# Designing a minibinder for ribosome-binding factor A

The binder covers a surface of bacterial ribosome-binding factor A where a helix with charged and nonpolar side chains lies beside exposed strands and their adjoining loops. The binder itself is a helical protein of 83 residues. All structures here are computed rather than measured, so every effect on binding is a prediction too.

Target sequence: MSDKGIRPLRVAELVQAELSRILIRDFQDDGTGLLTVTRVEMTPDLLSARVFFSVFGAGDAGALLDRIERSKARIRRALASRVKLKYNPQLFFALDPGPDHLARIDKLIEESKKHGR

Starting binder sequence: SLSEEARAYLDRVMNVGGQFLFNMAMGARREGDEPMLAKVAELEEALIRLSVRKLRKRGLDVTEEEVRGFLERFMRRKAAEAQ

Modelled complex:
């Protein structure tokens, strides 16, 4: 009954926006670099969310991932207070491989030259 | 001004980091979230400093003012696209 107004894609957008706010507030400081949530993938039953993020300028993205993992329960609770879902989704955090892959970087540069000014 | 290699790098940074900050600022303005707007401004400055550092490590001589101008132009372009 309550799912008529929310679809999985719309839920993923809401979760991405709210997680971005939570992570910026709690994990962005001068020493961390710029953390961005690049994508959220929800399971169809809305019980799980895979959260992809990237980090610019951080010396150790793995250390940041560890900090986020240690705070997962708090992040999940904060998300639940901002996104009204029947069940709080389990969160699985992963680094986005884009900026750290030479082939991906080269492809983005090549596409920019091809389509860019 | 900026070399072609520096421009290509900054385009890539802006399409990920700049786009993210633009989206956060737009959302914060829509909701009147002034603490978030202040945080985004701080992160914009951090993005500038990080970009200068990374470009200089690659042997590309840039200034903060040049990168700031690039960020400001990116933000203006995104605002026009979002209308």
């Amino acid at each position: 009954m309550s799912d008529k107004g929310i679809r999985p894609l719309r839920v993923a957008e809401l979760v991405q926006a709210e997680l971005s706010r939570i992570l910026i507030r709690d994990f962005q400081d001068d020493g961390t670099g710029l953390l961005t949530v690049t994508r959220v993938e929800m399971t169809p039953d809305l019980l799980s969310a895979r959260v992809f993020f990237s980090v610019f300028g951080a010396g150790d993205a793995g250390a940041l991932l560890d900090r986020i993992e240690r705070s997962k329960a708090r992040i999940r609770r904060a998300l639940a207070s901002r996104v009204k879902l029947k069940y709080n989704p389990q969160l699985f955090f992963a680094l986005d491989p884009g900026p750290d892959h030479l082939a991906r970087i080269d492809k983005l540069i090549e596409e920019s030259k091809k389509h860019g000014r | 001004s900026l070399s072609e290699e520096a421009r290509a790098y900054l385009d890539r940074v802006m399409n990920v980091g700049g786009q993210f900050l633009f989206n956060m600022a737009m959302g914060a303005r829509r909701e009147g979230d002034e603490p978030m707007l202040a945080k985004v401004a701080e992160l914009e400055e951090a993005l500038i400093r990080l970009s200068v550092r990374k470009l200089r490590k690659r042997g590309l001589d840039v200034t903060e003012e040049e990168v700031r101008g690039f960020l400001e132009r990116f933000m203006r372009r995104k605002a026009a696209e979002a209308q």

Each round mutates the best design so far and is compared with it. Mutations are always in the binder, and target residues are identified as such.

1. What happens when E31R reverses a charge in the binder's first helix? The variant is a poorer predicted binder, so the starting design stays. Glu31 forms a salt bridge with target Arg21, although it also sits near the like charge of target Glu18. The variant cannot be placed reliably on the target, leaving its contacts unknown. A likely explanation is that arginine turns an attraction to target Arg21 into repulsion.

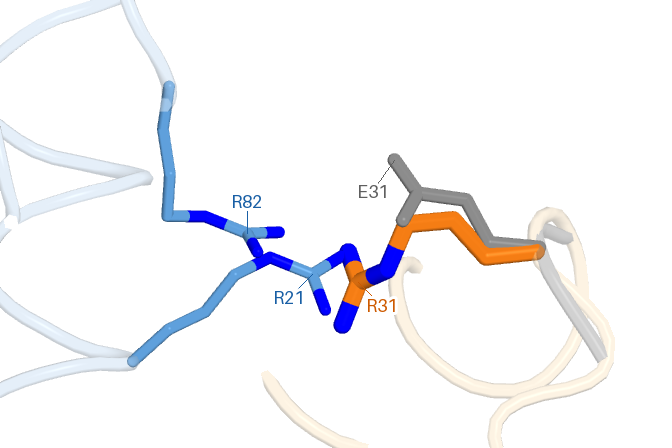
E31R is overlaid on the earlier pose near target Arg21 and Arg82, with the old side chain gray, the new one orange and target residues blue. Each close-up shows one of several predicted models, with close polar atoms joined by dashes; the discussion ignores those that don't recur across predictions.

2. How do F20L and A28V in the first helix fare with R73H in the third? They are predicted to weaken binding greatly and are dropped. Phe20 rests against target Ser20, Ile24 and Thr36, whereas Ala28 only grazes target Arg21 and Arg73 has no lasting contact. The variant's position is uncertain. Losing the broad aromatic ring is a plausible cause, but this round cannot separate the three mutations.

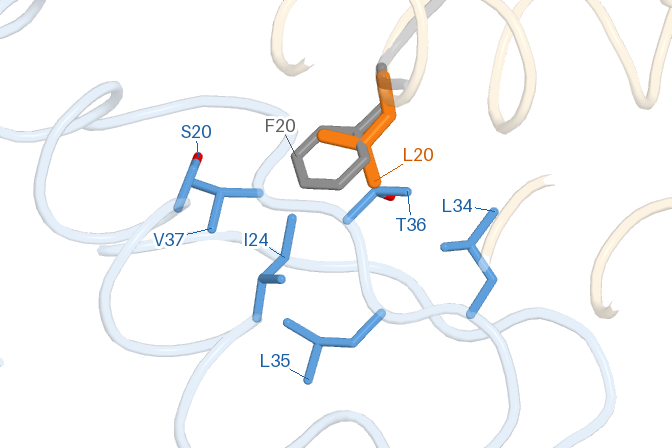
F20L is overlaid on the earlier pose beside target Ser20, Ile24 and Leu34 through Val37.

3. What do E42R and A46L do in the second helix? The modelled interaction gets much stronger, and both are carried forward. Position 42 makes no stable contact with either side chain. Ala46 also lacks one, but Leu46 just reaches target Gln28, Gly33 and Leu34. Leucine may extend the nonpolar face, while arginine may alter the charge balance or helix stability. Such light contacts do not fully explain so large a gain.

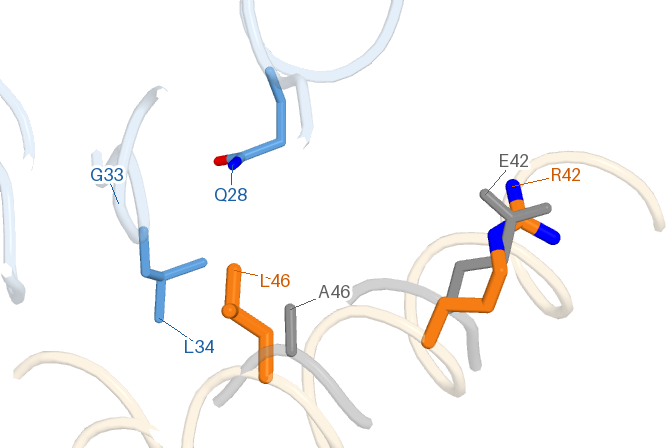
A46L and E42R are shown with target Gln28, Gly33 and Leu34.

4. What follows when G17H adds a side chain to the first helix? The result is a better predicted binder and becomes the best design so far. Gly17 only brushes target Leu34 and Thr36. His17 settles against both, reaches target Phe56 and Pro99, and hydrogen bonds to target Thr36. Binder Val16 also gains contact with target Pro99. Histidine probably fills space that glycine leaves empty, and replacing a flexible glycine may also steady the helix.

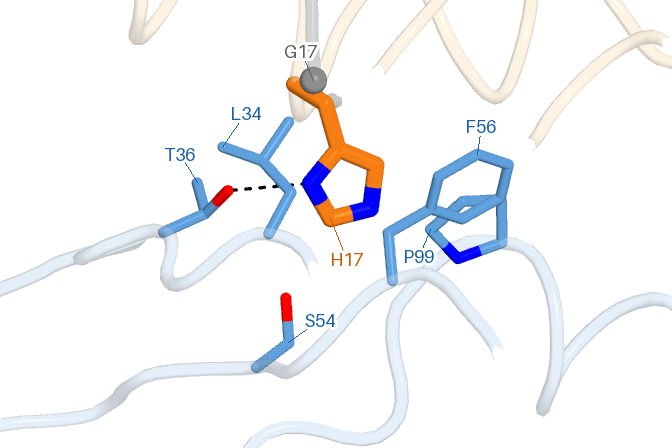
G17H is shown among target Leu34, Thr36, Ser54, Phe56 and Pro99.

5. How does a larger ring, H17W, do at the same position? The modelled interaction gets much weaker, so His17 stays. Tryptophan keeps the contacts with target Leu34, Thr36 and Phe56, including the hydrogen bond, and reaches target Leu102. However, the binder shifts. It gains contacts with target Ile105, Asp106 and Ile109, but its Val13 and Val16 leave target Pro99, and its Tyr9 loses a hydrogen bond to target Asp100. The indole seems too bulky for the earlier arrangement.

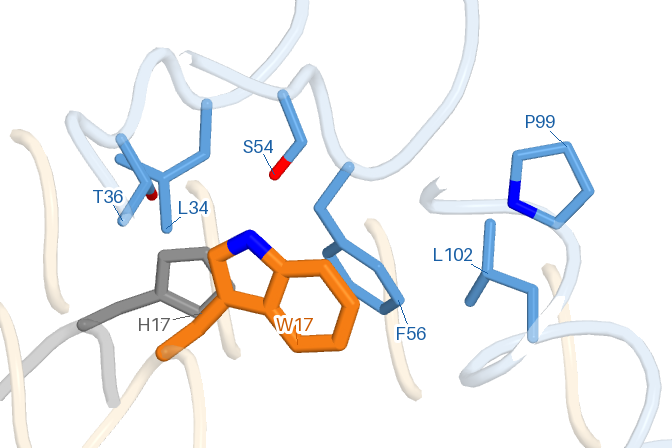
H17W is shown with target Leu34, Thr36, Ser54, Phe56, Pro99 and Leu102.

6. What comes of M24L in the first helix with M36F and L50E in the second? The set is predicted to strengthen binding, and all three are kept. Leu24 retains methionine's contacts with target Ser20 and Ile24 but gives up target Arg21. Phe36 adds target Arg25 to the existing contacts with target Arg21 and Ile24, perhaps because a flat ring lies well against arginine. Glu50 meets target Phe56 and Gly57, as leucine does. Elsewhere, Phe20 gains target Leu35, while Val13 and His17 lose target Pro99. No single mutation can take the credit.

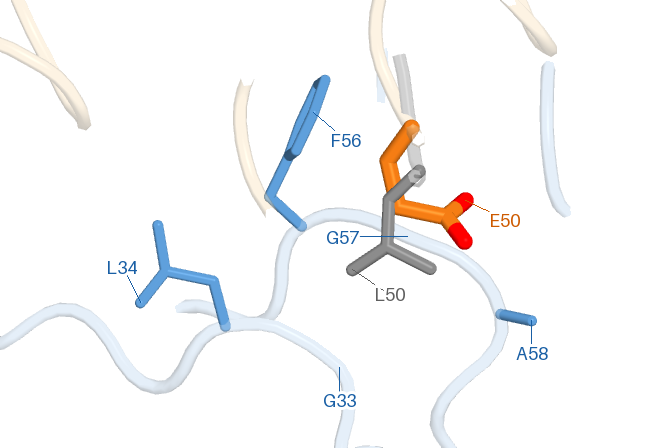
L50E is shown near target Gly33, Leu34, Phe56, Gly57 and Ala58.

7. Where do H17Y, F20I and E31Q, all in the first helix, lead? They give a far poorer predicted binder and are discarded. Tyr17 hydrogen bonds to target Ser54 instead of Thr36. Ile20 touches target Thr36 and Thr38, losing the ring's reach to target Ser20 and Ile24. Gln31 replaces salt bridges to target Arg21 and Arg82 with a hydrogen bond to the former. Binder Lys39 also loses its hydrogen bonds to the target backbone. Any of these changes could contribute.

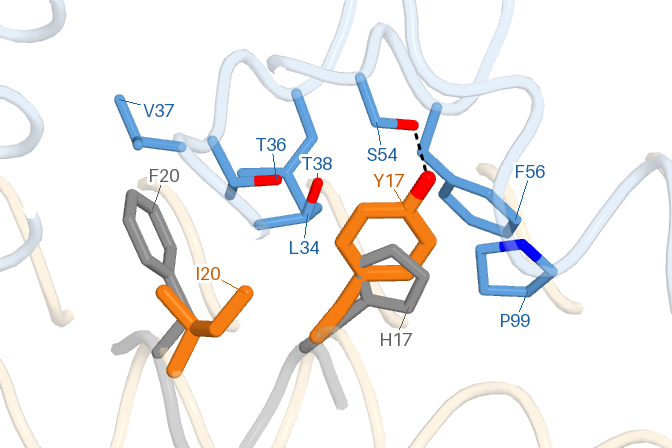
H17Y and F20I are shown with target Leu34, Thr36, Val37, Thr38, Ser54, Phe56 and Pro99.

8. What if H17V puts a compact nonpolar residue in the first helix? Predicted binding is about the same, and His17 is retained. Valine still meets target Leu34 and Phe56 but loses the contact and hydrogen bond with target Thr36. Binder Leu47 also leaves target Leu34. This suggests that modest filling of the space matters more than the hydrogen bond.

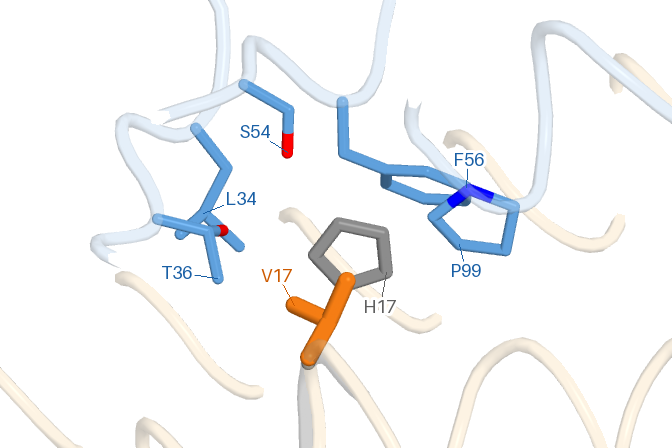
H17V is shown among target Leu34, Thr36, Ser54, Phe56 and Pro99.

9. Do the charge reversals E50R and R53D in the second helix matter? The modelled interaction hardly changes, and neither is adopted. Arg50 lies against target Phe56 and Gly57 just as glutamate does, probably using the carbon portion of its side chain. Asp53 loses arginine's faint contact with target Gly57 and Ala58, and Lys39 loses a hydrogen bond to the backbone of target Ile24. This edge shows no clear charge preference, though the reversals could offset each other.

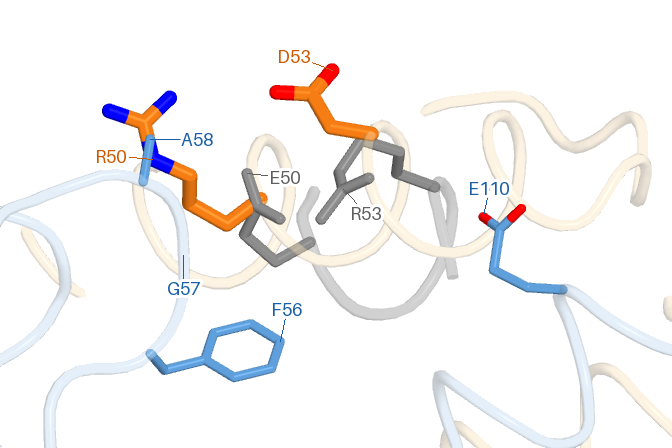
E50R and R53D are shown with target Phe56, Gly57, Ala58 and Glu110.

10. What is the effect of G27W in the first helix with R53T in the second? Predicted binding stays level, and the pair is set aside. Trp27 lies against target Arg21, which glycine scarcely reaches, but Glu31 loses its salt bridge to that arginine. Thr53 has no lasting contact, while Val13 and His17 regain target Pro99. The added packing may simply balance the lost charge pair.

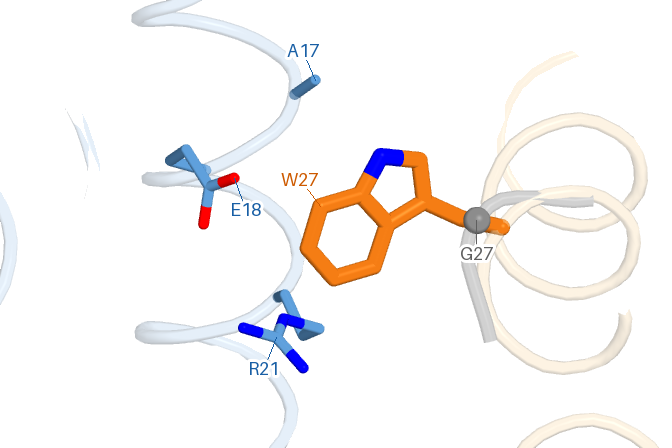
G27W is shown beside target Ala17, Glu18 and Arg21.

11. Does K54F in the second helix make a difference? The variant is a comparable predicted binder, so Lys54 remains. Lysine lies along target Phe56 and Gly57, whereas phenylalanine finds no stable partner. The lysine contact appears dispensable, and a more hydrophobic side chain does not automatically pack against the target.

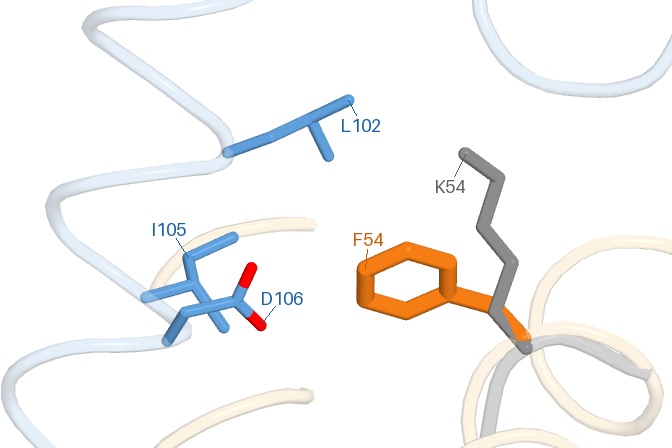
K54F is shown with the old binder overlaid on the new pose, alongside target Leu102, Ile105 and Asp106.

12. What happens when F36L removes a ring from the second helix? The modelled interaction is essentially unchanged, and Phe36 stays. Phenylalanine spans target Arg21, Ile24 and Arg25, while leucine keeps only the first. Binder Leu24 now touches target Arg21 too, which may compensate. The ring therefore seems unnecessary, a reason not to credit it alone for round 6.

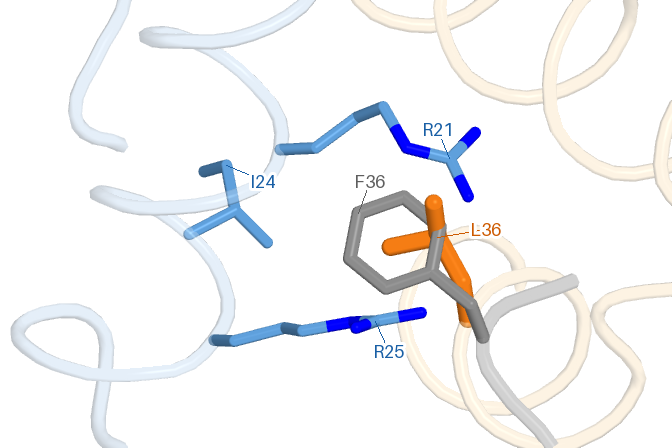
F36L is shown against target Arg21, Ile24 and Arg25.

13. How does the design respond to Y9I, L24T and E31H in the first helix? They are predicted to weaken binding and are not kept. Ile9 loses tyrosine's light touch on target Phe56. The smaller, polar Thr24 no longer rests on target Ser20 and Ile24. His31 only skims target Arg21, without glutamate's salt bridges, and Lys54 leaves target Gly57. Lost packing and lost charge pairing are both plausible causes.

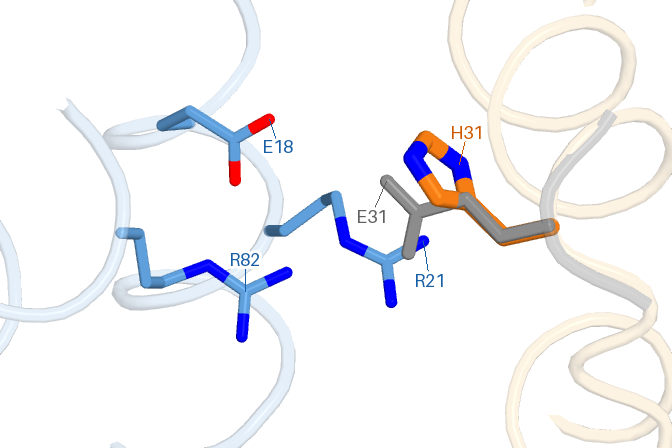
E31H is shown near target Glu18, Arg21 and Arg82.

14. What if Y9I comes instead with S51V in the second helix? Predicted binding is much as before, and the best design so far stands. Ile9 now meets target Ile109, and Val51 sits against target Phe56, which serine only grazes. These contacts bring no clear benefit. Since Y9I is tolerated here, the loss in round 13 more likely involves position 24 or 31.

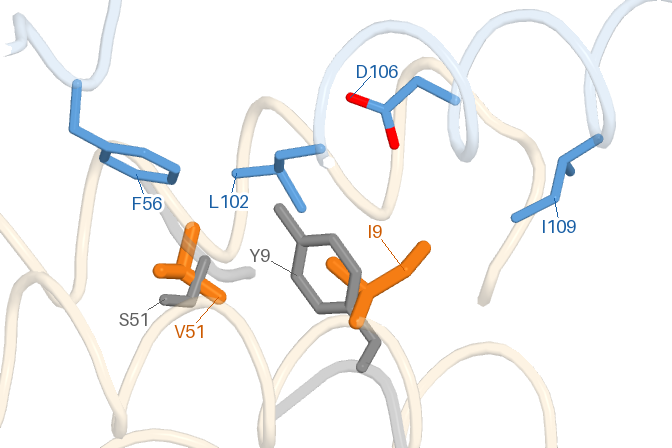
Y9I and S51V are shown with target Phe56, Leu102, Asp106 and Ile109.

15. What do G27S in the first helix and K57E in the second bring? The modelled interaction holds about steady, and neither is carried forward. Where glycine hardly meets target Arg21, Ser27 hydrogen bonds to it, including through backbone atoms. Position 57 stays off the target. Elsewhere, Arg58 pairs with target Asp100, His17 meets target Pro99, and Leu24 meets target Arg21. The new polar bonds may do little more than replace bonds to water.

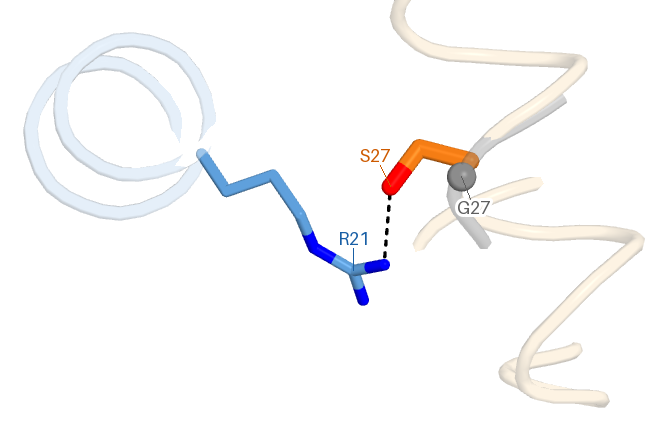
G27S is shown beside target Arg21.

16. How does R53I, a nonpolar swap in the second helix, turn out? It leaves predicted binding about where it is, so Arg53 remains. Isoleucine loses the marginal contact with target Gly57 and Ala58, while Val13 and His17 pick up target Pro99. Together with the aspartate and threonine variants, this suggests that position 53 contributes little.

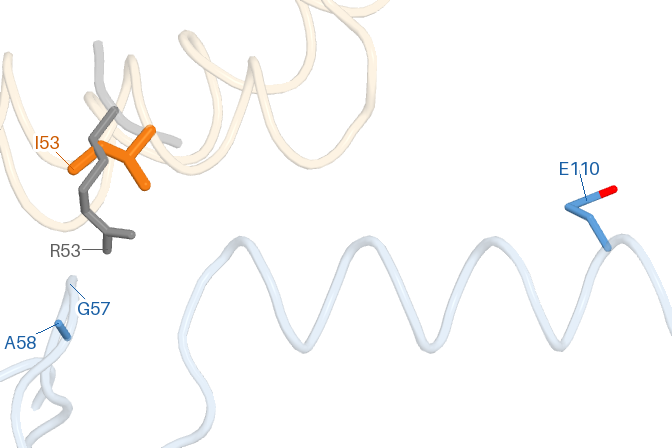
R53I is shown with target Gly57, Ala58 and Glu110.

17. What happens when E31D shortens an acidic side chain in the first helix? The variant is a similar predicted binder, and Glu31 is retained. Aspartate keeps the salt bridge to target Arg21 and loses the one to target Arg82, but also avoids the like charge of target Glu18. Val13 and His17 again meet target Pro99. Considering the other replacements at position 31, negative charge appears more important than length.

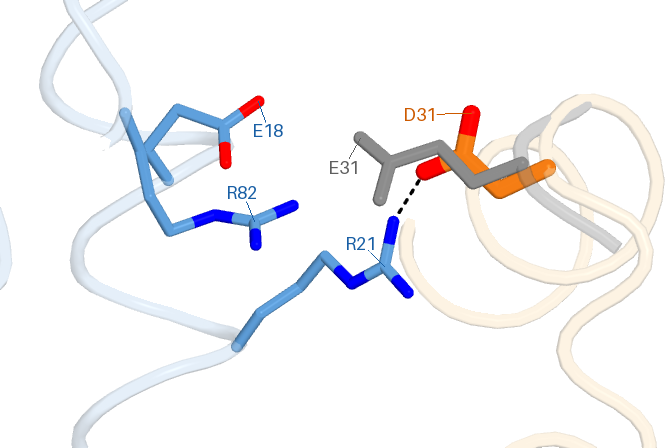
E31D is shown near target Glu18, Arg21 and Arg82.

18. What results from D33E in the loop after the first helix, with F36L and K54E in the second? The modelled interaction is about equally strong, and the mutations are not adopted. Glu33 preserves aspartate's salt bridge to target Arg21, though not its packing. Leu36 only brushes target Arg21 and Ile24, and Glu54 loses contact with target Phe56 and Gly57. These packing contacts seem to be secondary.

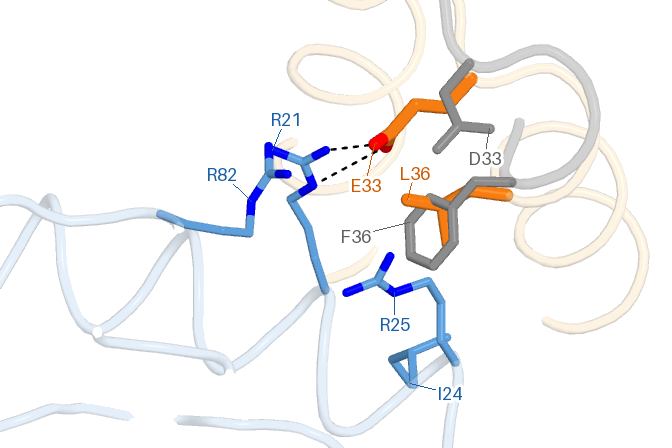
F36L and D33E are shown with target Arg21, Ile24, Arg25 and Arg82.

The best design overall comes from round 6 and is a far better predicted binder than the start. It carries G17H, M24L, M36F, E42R, A46L and L50E.

Final binder sequence: SLSEEARAYLDRVMNVHGQFLFNLAMGARREGDEPFLAKVARLEELLIRESVRKLRKRGLDVTEEEVRGFLERFMRRKAAEAQ

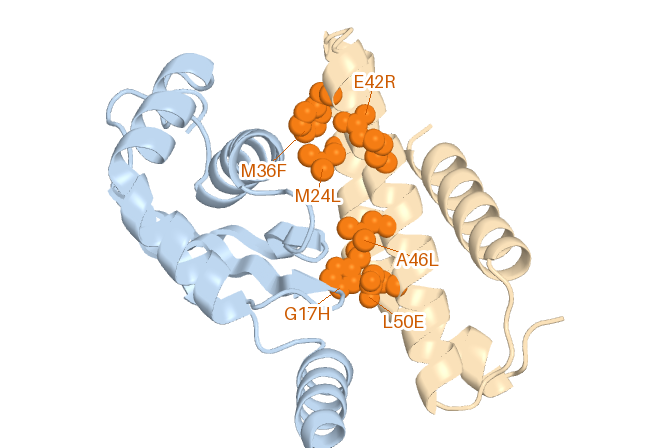
The final complex shows the target in pale blue and the binder in pale orange, with side chains that differ from the start as orange spheres.

The predictions favor a continuous, largely nonpolar face over target Ile24, Leu34, Thr36 and Phe56. Binder Phe20 and the leucines at 21, 24, 43, 46 and 47 supply it, with Lys39 hydrogen bonding to the target backbone alongside. Phenylalanine at 20 and leucine at 24 and 46 look preferable, although that evidence comes from combined mutations. At 17, the predictions favor a moderate side chain such as histidine or valine. At 31, they favor glutamate or aspartate to pair with target Arg21, which also meets an acidic residue at 33.

Positions 27, 36, 50, 53 and 54 tolerate the alternatives tried in the final design. The predictions argue against glycine or tryptophan at 17 and a positive charge at 31. Less certainly, they also disfavor tyrosine at 17, an aliphatic residue at 20, a small polar one at 24 and a neutral one at 31.